Nanobody substitutions at a helix-and-strand site on histone H1

A histidine was the only aromatic residue of the site, projecting from a lysine-rich helical stretch beside a β-strand. The target was a protein annotated as histone H1 from Bacillota, possibly a single domain of it, and the binder was a 126-residue nanobody. All structures and binding outcomes described here were computed, and none was measured experimentally.

Target sequence: MKIKLSGIGALIKALNSETVNPRIKEAVKKNGADMHQKALELVPVDTGTLKRSITLEIKDGGLTAEVKEHTEYGVYLELGTRYMAAQPYMRPALNFVKDKFRNDLKKAVD

Starting nanobody: QVQLQESGGGLVMTGGSLRLSCAVSGRTSSLVNVAWFRQAPGKEREFVSGMLWPPGSTYSADSVKDRFTISRDKTKNTVYLQMNSLKPEDTAVYYCAASSVFDPSRRIDPSGYDYWGQGTQVTVSS

Residues were numbered sequentially along each chain, without an antibody numbering scheme. Every substitution was made in the binder, and each candidate was compared with the parent sequence, meaning the best design up to that point.

(1) The first candidate combined L31K and V32L in CDR1 with P54G in CDR2. Binder L31 had formed a backbone hydrogen bond to target K29, binder V32 had rested against target L56 and I58, and binder P54 against target K29 and K30. Computed binding went down sharply, and no reliable pose emerged. Added positive charge near the target's lysines, or a looser CDR2, may have contributed.

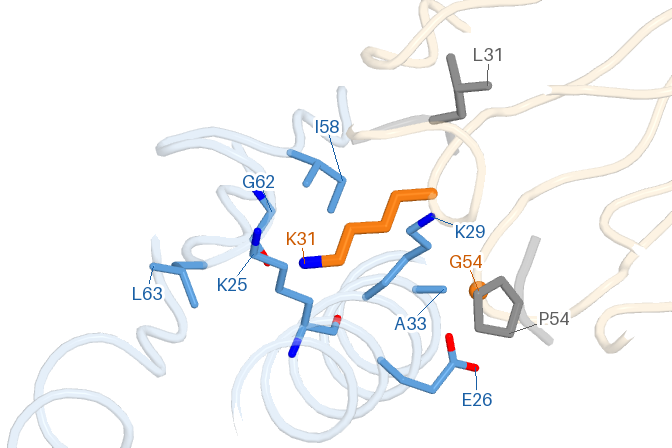
P54G and L31K overlaid on the parent pose near target K25, E26 and K29, with old side chains gray, new ones orange and target residues blue. In every panel, a dashed line is a polar contact in that particular model; the discussion ignores those that don't recur across predictions.

(2) L52A and P55L both altered CDR2, where L52 had grazed target L56 and P55 had lain against target A33. The pair was predicted to be severely damaging, and the binder could not be placed with confidence. So slight a contact hardly explained the loss, although binder L52 may have supported the loop itself.

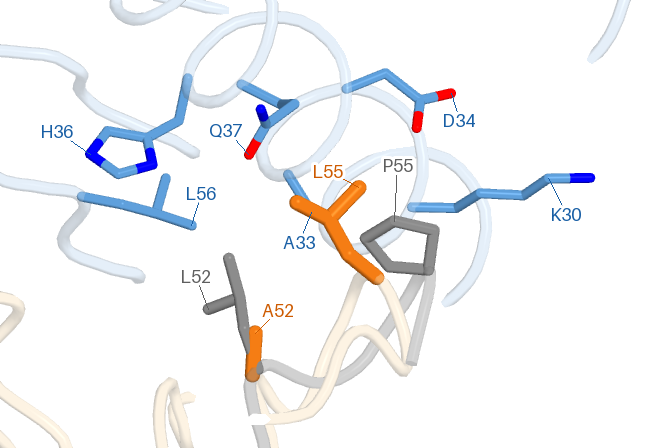
P55L and L52A overlaid on the parent pose near target A33, Q37 and L56.

(3) L31N was paired with F102L in CDR3. Binder L31 had supplied the backbone bond to target K29, while binder F102 had packed against target H36 and bonded backbone to backbone with target L56. The modelled interaction became much weaker, leaving no dependable pose. Leucine could in principle keep the backbone bond, but it lacked a flat ring to lay against the histidine.

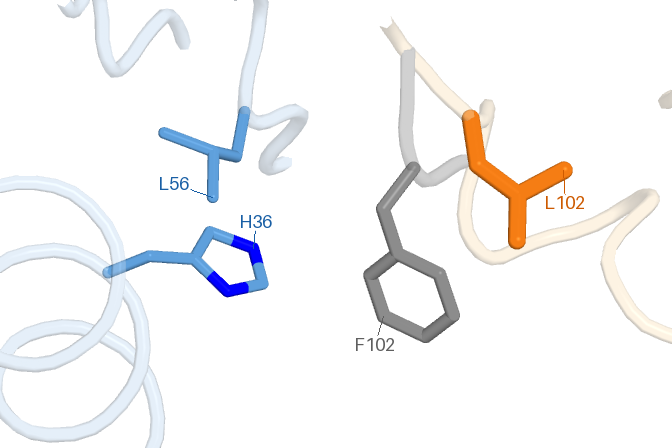
F102L overlaid on the parent pose beside target H36 and L56.

(4) L31M, V101F and F102P changed the residues that had met target K29, E57, and H36 with L56, respectively. The combination was computed to be highly unfavorable, and its placement was uncertain. Proline has no amide hydrogen to donate, so it plausibly disrupted backbone pairing with the target strand, though its effect was not isolated.

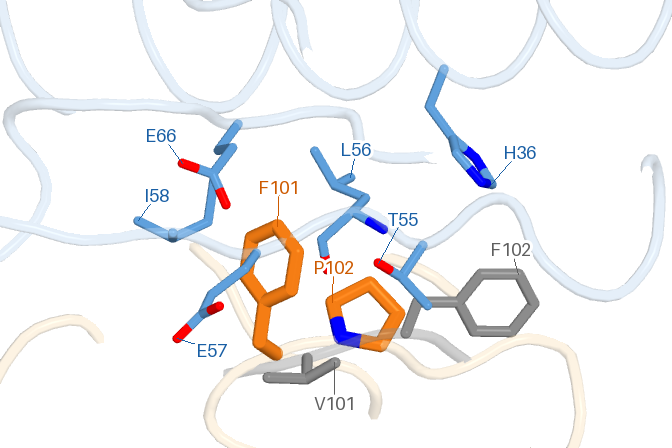
V101F and F102P overlaid on the parent pose near target H36, L56 and E57.

(5) V32I, W53P and V101T spanned all three loops. Binder V32 had contacted target L56 and I58, binder W53 had brushed target K29, and binder V101 had lain against target E57. This candidate was far inferior by the score and had no trustworthy pose. Both valine replacements were conservative, whereas exchanging tryptophan for proline could have reshaped CDR2.

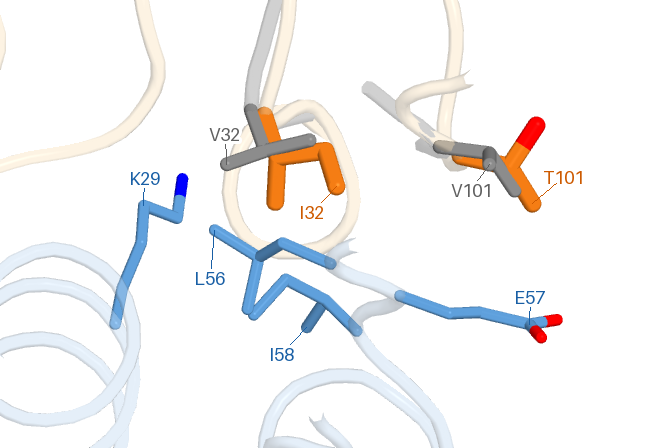
V32I and V101T overlaid on the parent pose near target L56, E57 and I58.

(6) V32Y and P55H placed aromatic rings where valine had touched target L56 and I58 and proline had touched target A33. Predicted binding fell steeply, with no well-defined complex. These small nonpolar patches may have suited aliphatic side chains better than rings bearing polar groups.

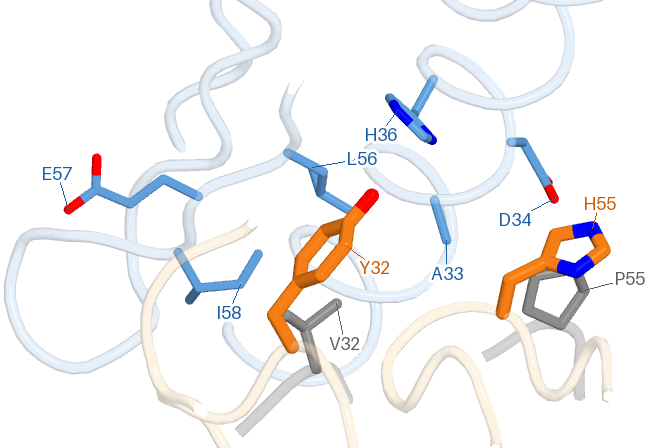
P55H and V32Y overlaid on the parent pose near target A33, L56 and I58.

(7) L52G removed the side chain that had skimmed target L56, and D103S shortened the one packed against target T55. Together they were predicted to be very damaging, and the binding mode was unresolved. A second heavy loss involving binder L52 hinted at a structural role, although the serine could also have been responsible.

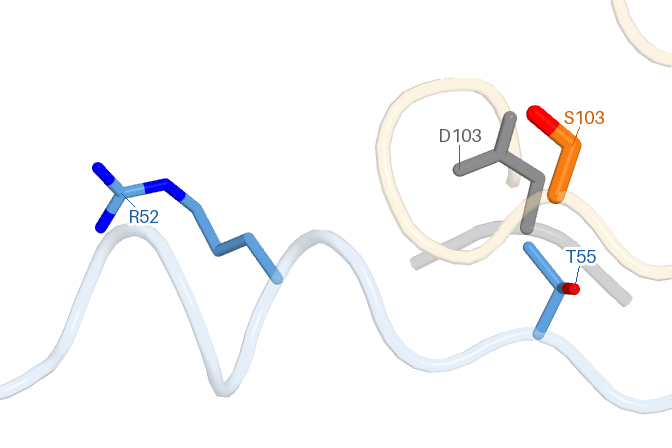
D103S overlaid on the parent pose near target R52 and T55.

(8) S30T and P104Y enlarged a serine lying against target I58 and a proline lightly touching target H36, K51, R52 and I54. The computed result was strongly unfavorable, without a credible pose. Tyrosine may have crowded this corner of the site, or CDR3 may have needed the proline's rigidity.

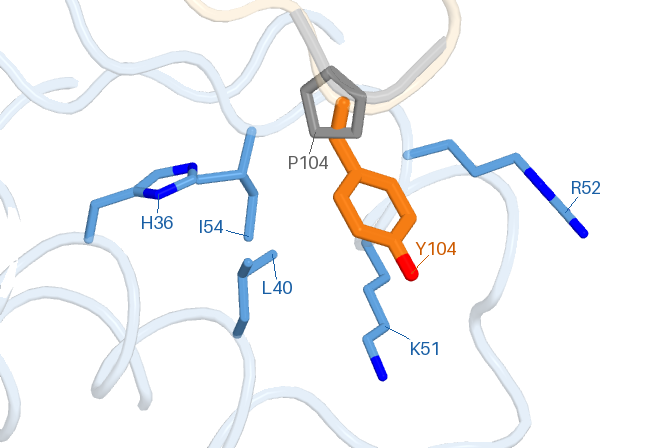
P104Y with target H36, L40, K51, R52 and I54.

(9) S29D and P54D introduced two carboxylates. Binder S29 had hydrogen-bonded to target K29 and the backbone of target G61, and binder P54 had rested on target K29 and K30. Computed binding went up, and the candidate became the parent sequence. Binder D29 packed against target K25 and formed a salt bridge with it, while framework K74 gained a salt bridge to target E26. Binder D54 sat near the like charge of target E26, and binder L31 lost its backbone bond. The new charge pairs probably outweighed these costs.

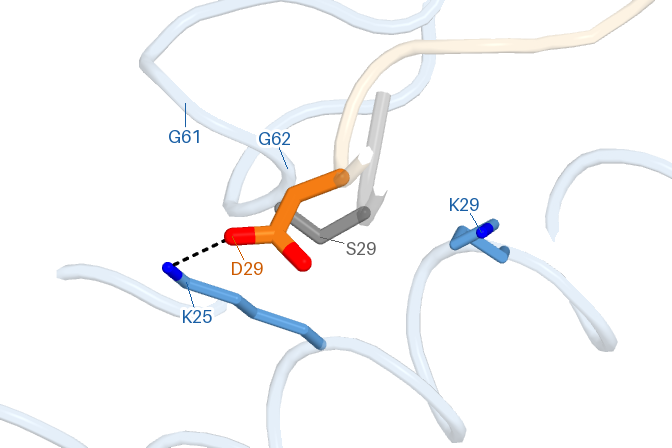
S29D with target K25, K29, G61 and G62.

(10) D29G and D103E replaced the aspartates that had paired with target K25 and packed against target T55. The modelled interaction weakened greatly, and no convincing pose remained. Glycine could not form the salt bridge, which offered a likely explanation, although the longer glutamate may also have fitted poorly.

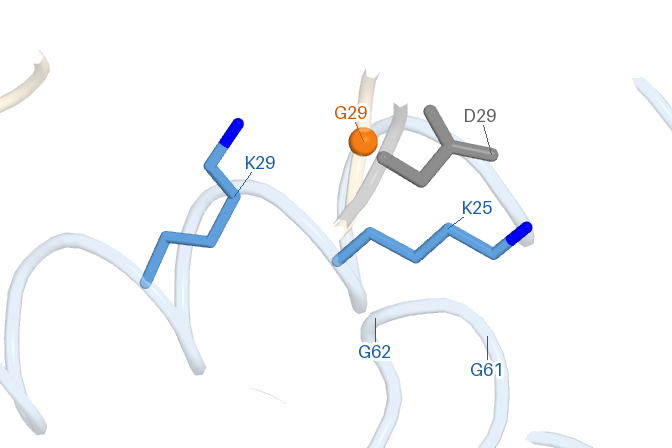
D29G overlaid on the parent pose near target K25 and K29.

(11) S30Y, V101I and P104E were introduced together. In the parent sequence, binder S30 had touched target I58 and hydrogen-bonded to the backbone of target G62, binder V101 had met target E57, and binder P104 had leaned on target R52 and I54. The set was predicted to be heavily damaging, with no secure placement. Any attraction between the glutamate and target R52 apparently failed to offset added bulk or the loss of proline.

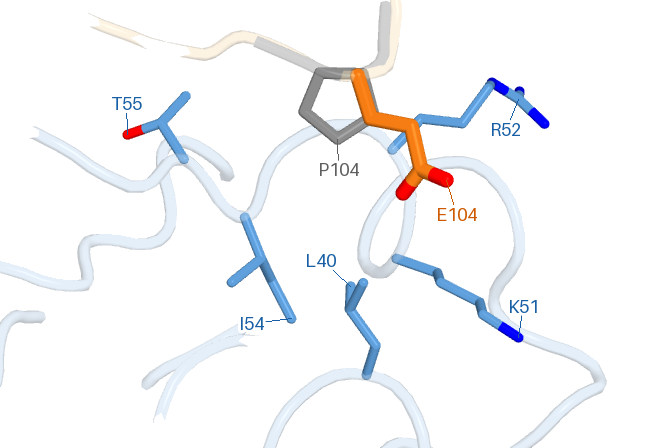
P104E overlaid on the parent pose near target K51, R52 and I54.

(12) L31F and P55L changed a leucine that by then only grazed target K29 and a proline that had no persistent target contact. The pair was predicted to be advantageous and was carried forward. Binder F31 restored the backbone bond to target K29, and binder L55 packed against target A33 and Q37. Binder D54 now lay against target K29 and A33, forming a salt bridge with the lysine, while the contact of binder S30 with target I58 and the bridge from binder K74 were lost. Leucine's reach probably helped cover the helix. Its earlier failure may therefore have reflected the accompanying L52A or the different parent.

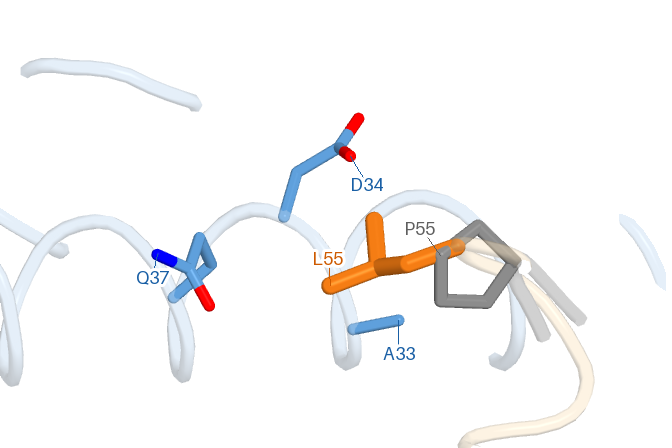
P55L with target A33, D34 and Q37.

(13) D54P, D103G and I108Y came next. Binder D54 had contacted target A33 and bridged to target K29, binder D103 had packed against target T55, and binder I108 had made no lasting contact. The modelled interaction grew stronger, giving a new parent sequence. The restored P54 covered target K29, K30 and A33, whereas G103 only brushed target H36 and I54, and Y108 made no steady contact. Binder K74 regained target E26, binder V101 reached target T55, and binder P104 gained target L40 while leaving I54. Binder F31 lost its backbone bond, and binder L55 lost target Q37. Glycine may have let CDR3 settle differently, but no substitution could be credited alone.

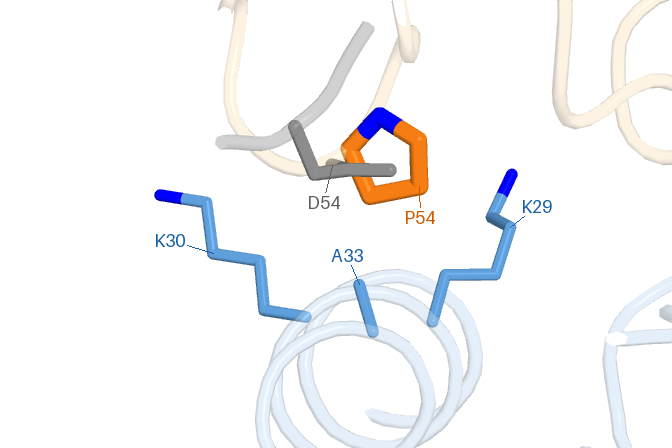
D54P with target K29, K30 and A33.

(14) V101Y and F102Y put tyrosines where valine had contacted target T55 and E57 and phenylalanine had engaged target H36 and L56. The candidate was far inferior by the score. Both tyrosines nevertheless kept the same partners, including the backbone bond to target L56, so the contacts did not explain the decline.

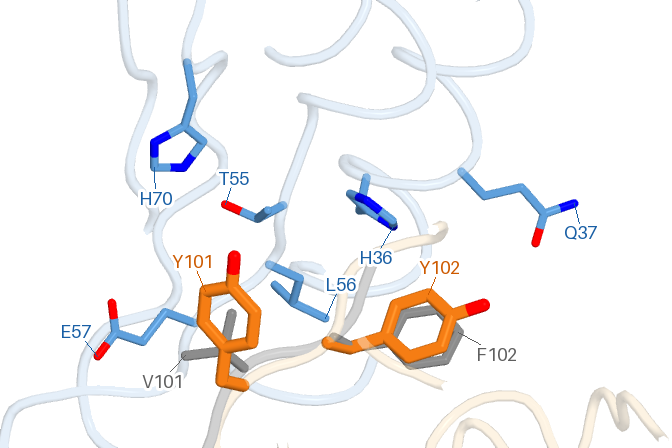
F102Y and V101Y with target H36, T55, L56 and E57.

(15) P54Q and F102L replaced the proline on target K29, K30 and A33 and the phenylalanine on target H36 and L56. Computed binding dropped a long way, and the pose became unreliable. F102L had now appeared in two heavy losses, consistent with a need for the ring, though it was never tested alone.

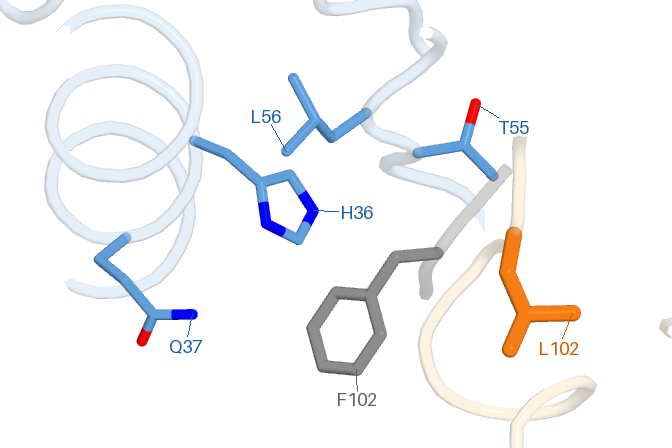
F102L overlaid on the parent pose near target H36, Q37 and L56.

(16) L52S and L55F exchanged two CDR2 leucines, the first lightly touching target A33 and L56 and the second packed against target A33. They were computed to be markedly unfavorable, yielding no dependable complex. Serine may have removed nonpolar support from the loop, and phenylalanine may have been too bulky against the helix.

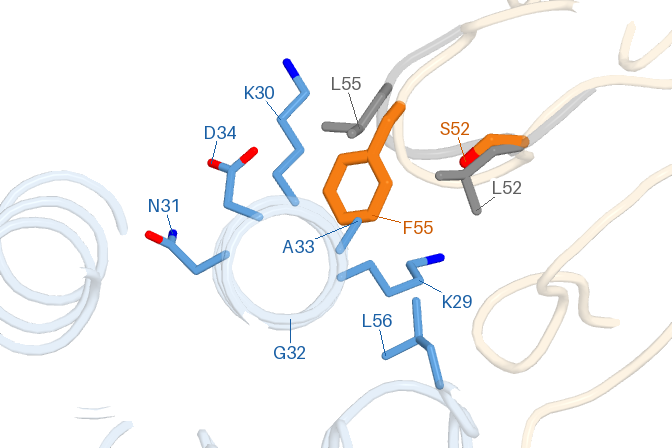
L55F and L52S overlaid on the parent pose near target A33, D34 and L56.

(17) L52Y, S100Q and V101N were combined. Binder L52 had skimmed target A33 and L56, binder S100 had bonded backbone to backbone with target I58, and binder V101 had covered target T55 and E57. The modelled interaction was much weaker, and no pose was well supported. Binder position 52 may have required leucine's particular shape, and the two amide side chains may have disturbed strand pairing.

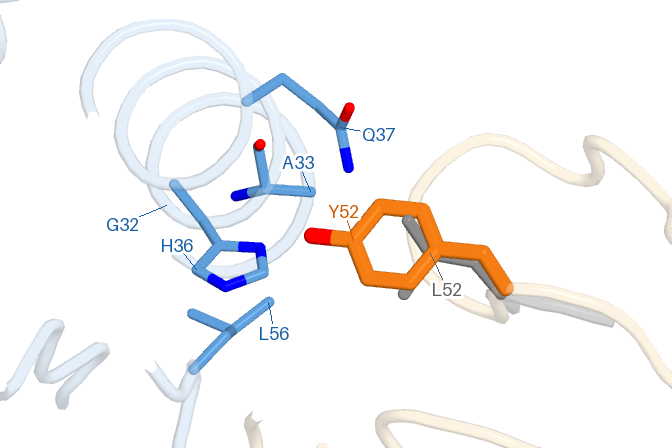
L52Y overlaid on the parent pose near target A33, H36 and L56.

Candidate 13 was the best design overall, with a confidently modelled interface and far better predicted binding than the start. It retained S29D, L31F, P55L, D103G and I108Y, while position 54 had returned to proline.

Final nanobody: QVQLQESGGGLVMTGGSLRLSCAVSGRTDSFVNVAWFRQAPGKEREFVSGMLWPLGSTYSADSVKDRFTISRDKTKNTVYLQMNSLKPEDTAVYYCAASSVFGPSRRYDPSGYDYWGQGTQVTVSS

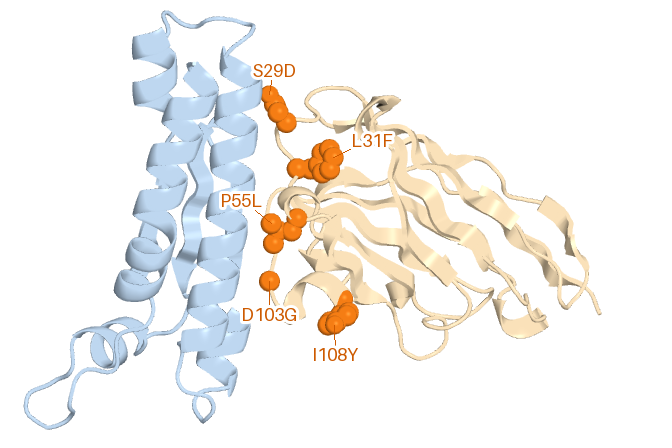
The final complex, with the target pale blue, the binder pale orange and side chains differing from the start as orange spheres.

The predictions favored a binder that paired its CDR3 backbone with the target strand, through binder S100 to target I58 and binder F102 to target L56. They favored phenylalanine at binder 102 against target H36, with compact valines at binder 101 over target T55 and E57 and at binder 32 over target L56 and I58. On the helix, the preferred cover was nonpolar, with binder P54 and L55 meeting target A33. Complementary charges lay at the edge, where binder D29 paired with target K25 and binder K74 with target E26. Binder P104 and S105 rested against target R52, and the proline also reached target L40.

The predictions disfavored candidates that enlarged binder 30 or 32, removed the acid at 29, or replaced V101, F102, P104 or the lightly contacting L52. Because substitutions were always made in groups, these preferences remained inferences about individual positions. Taken together, they favored preserving the strand-pairing core and adjusting charge and nonpolar packing around it.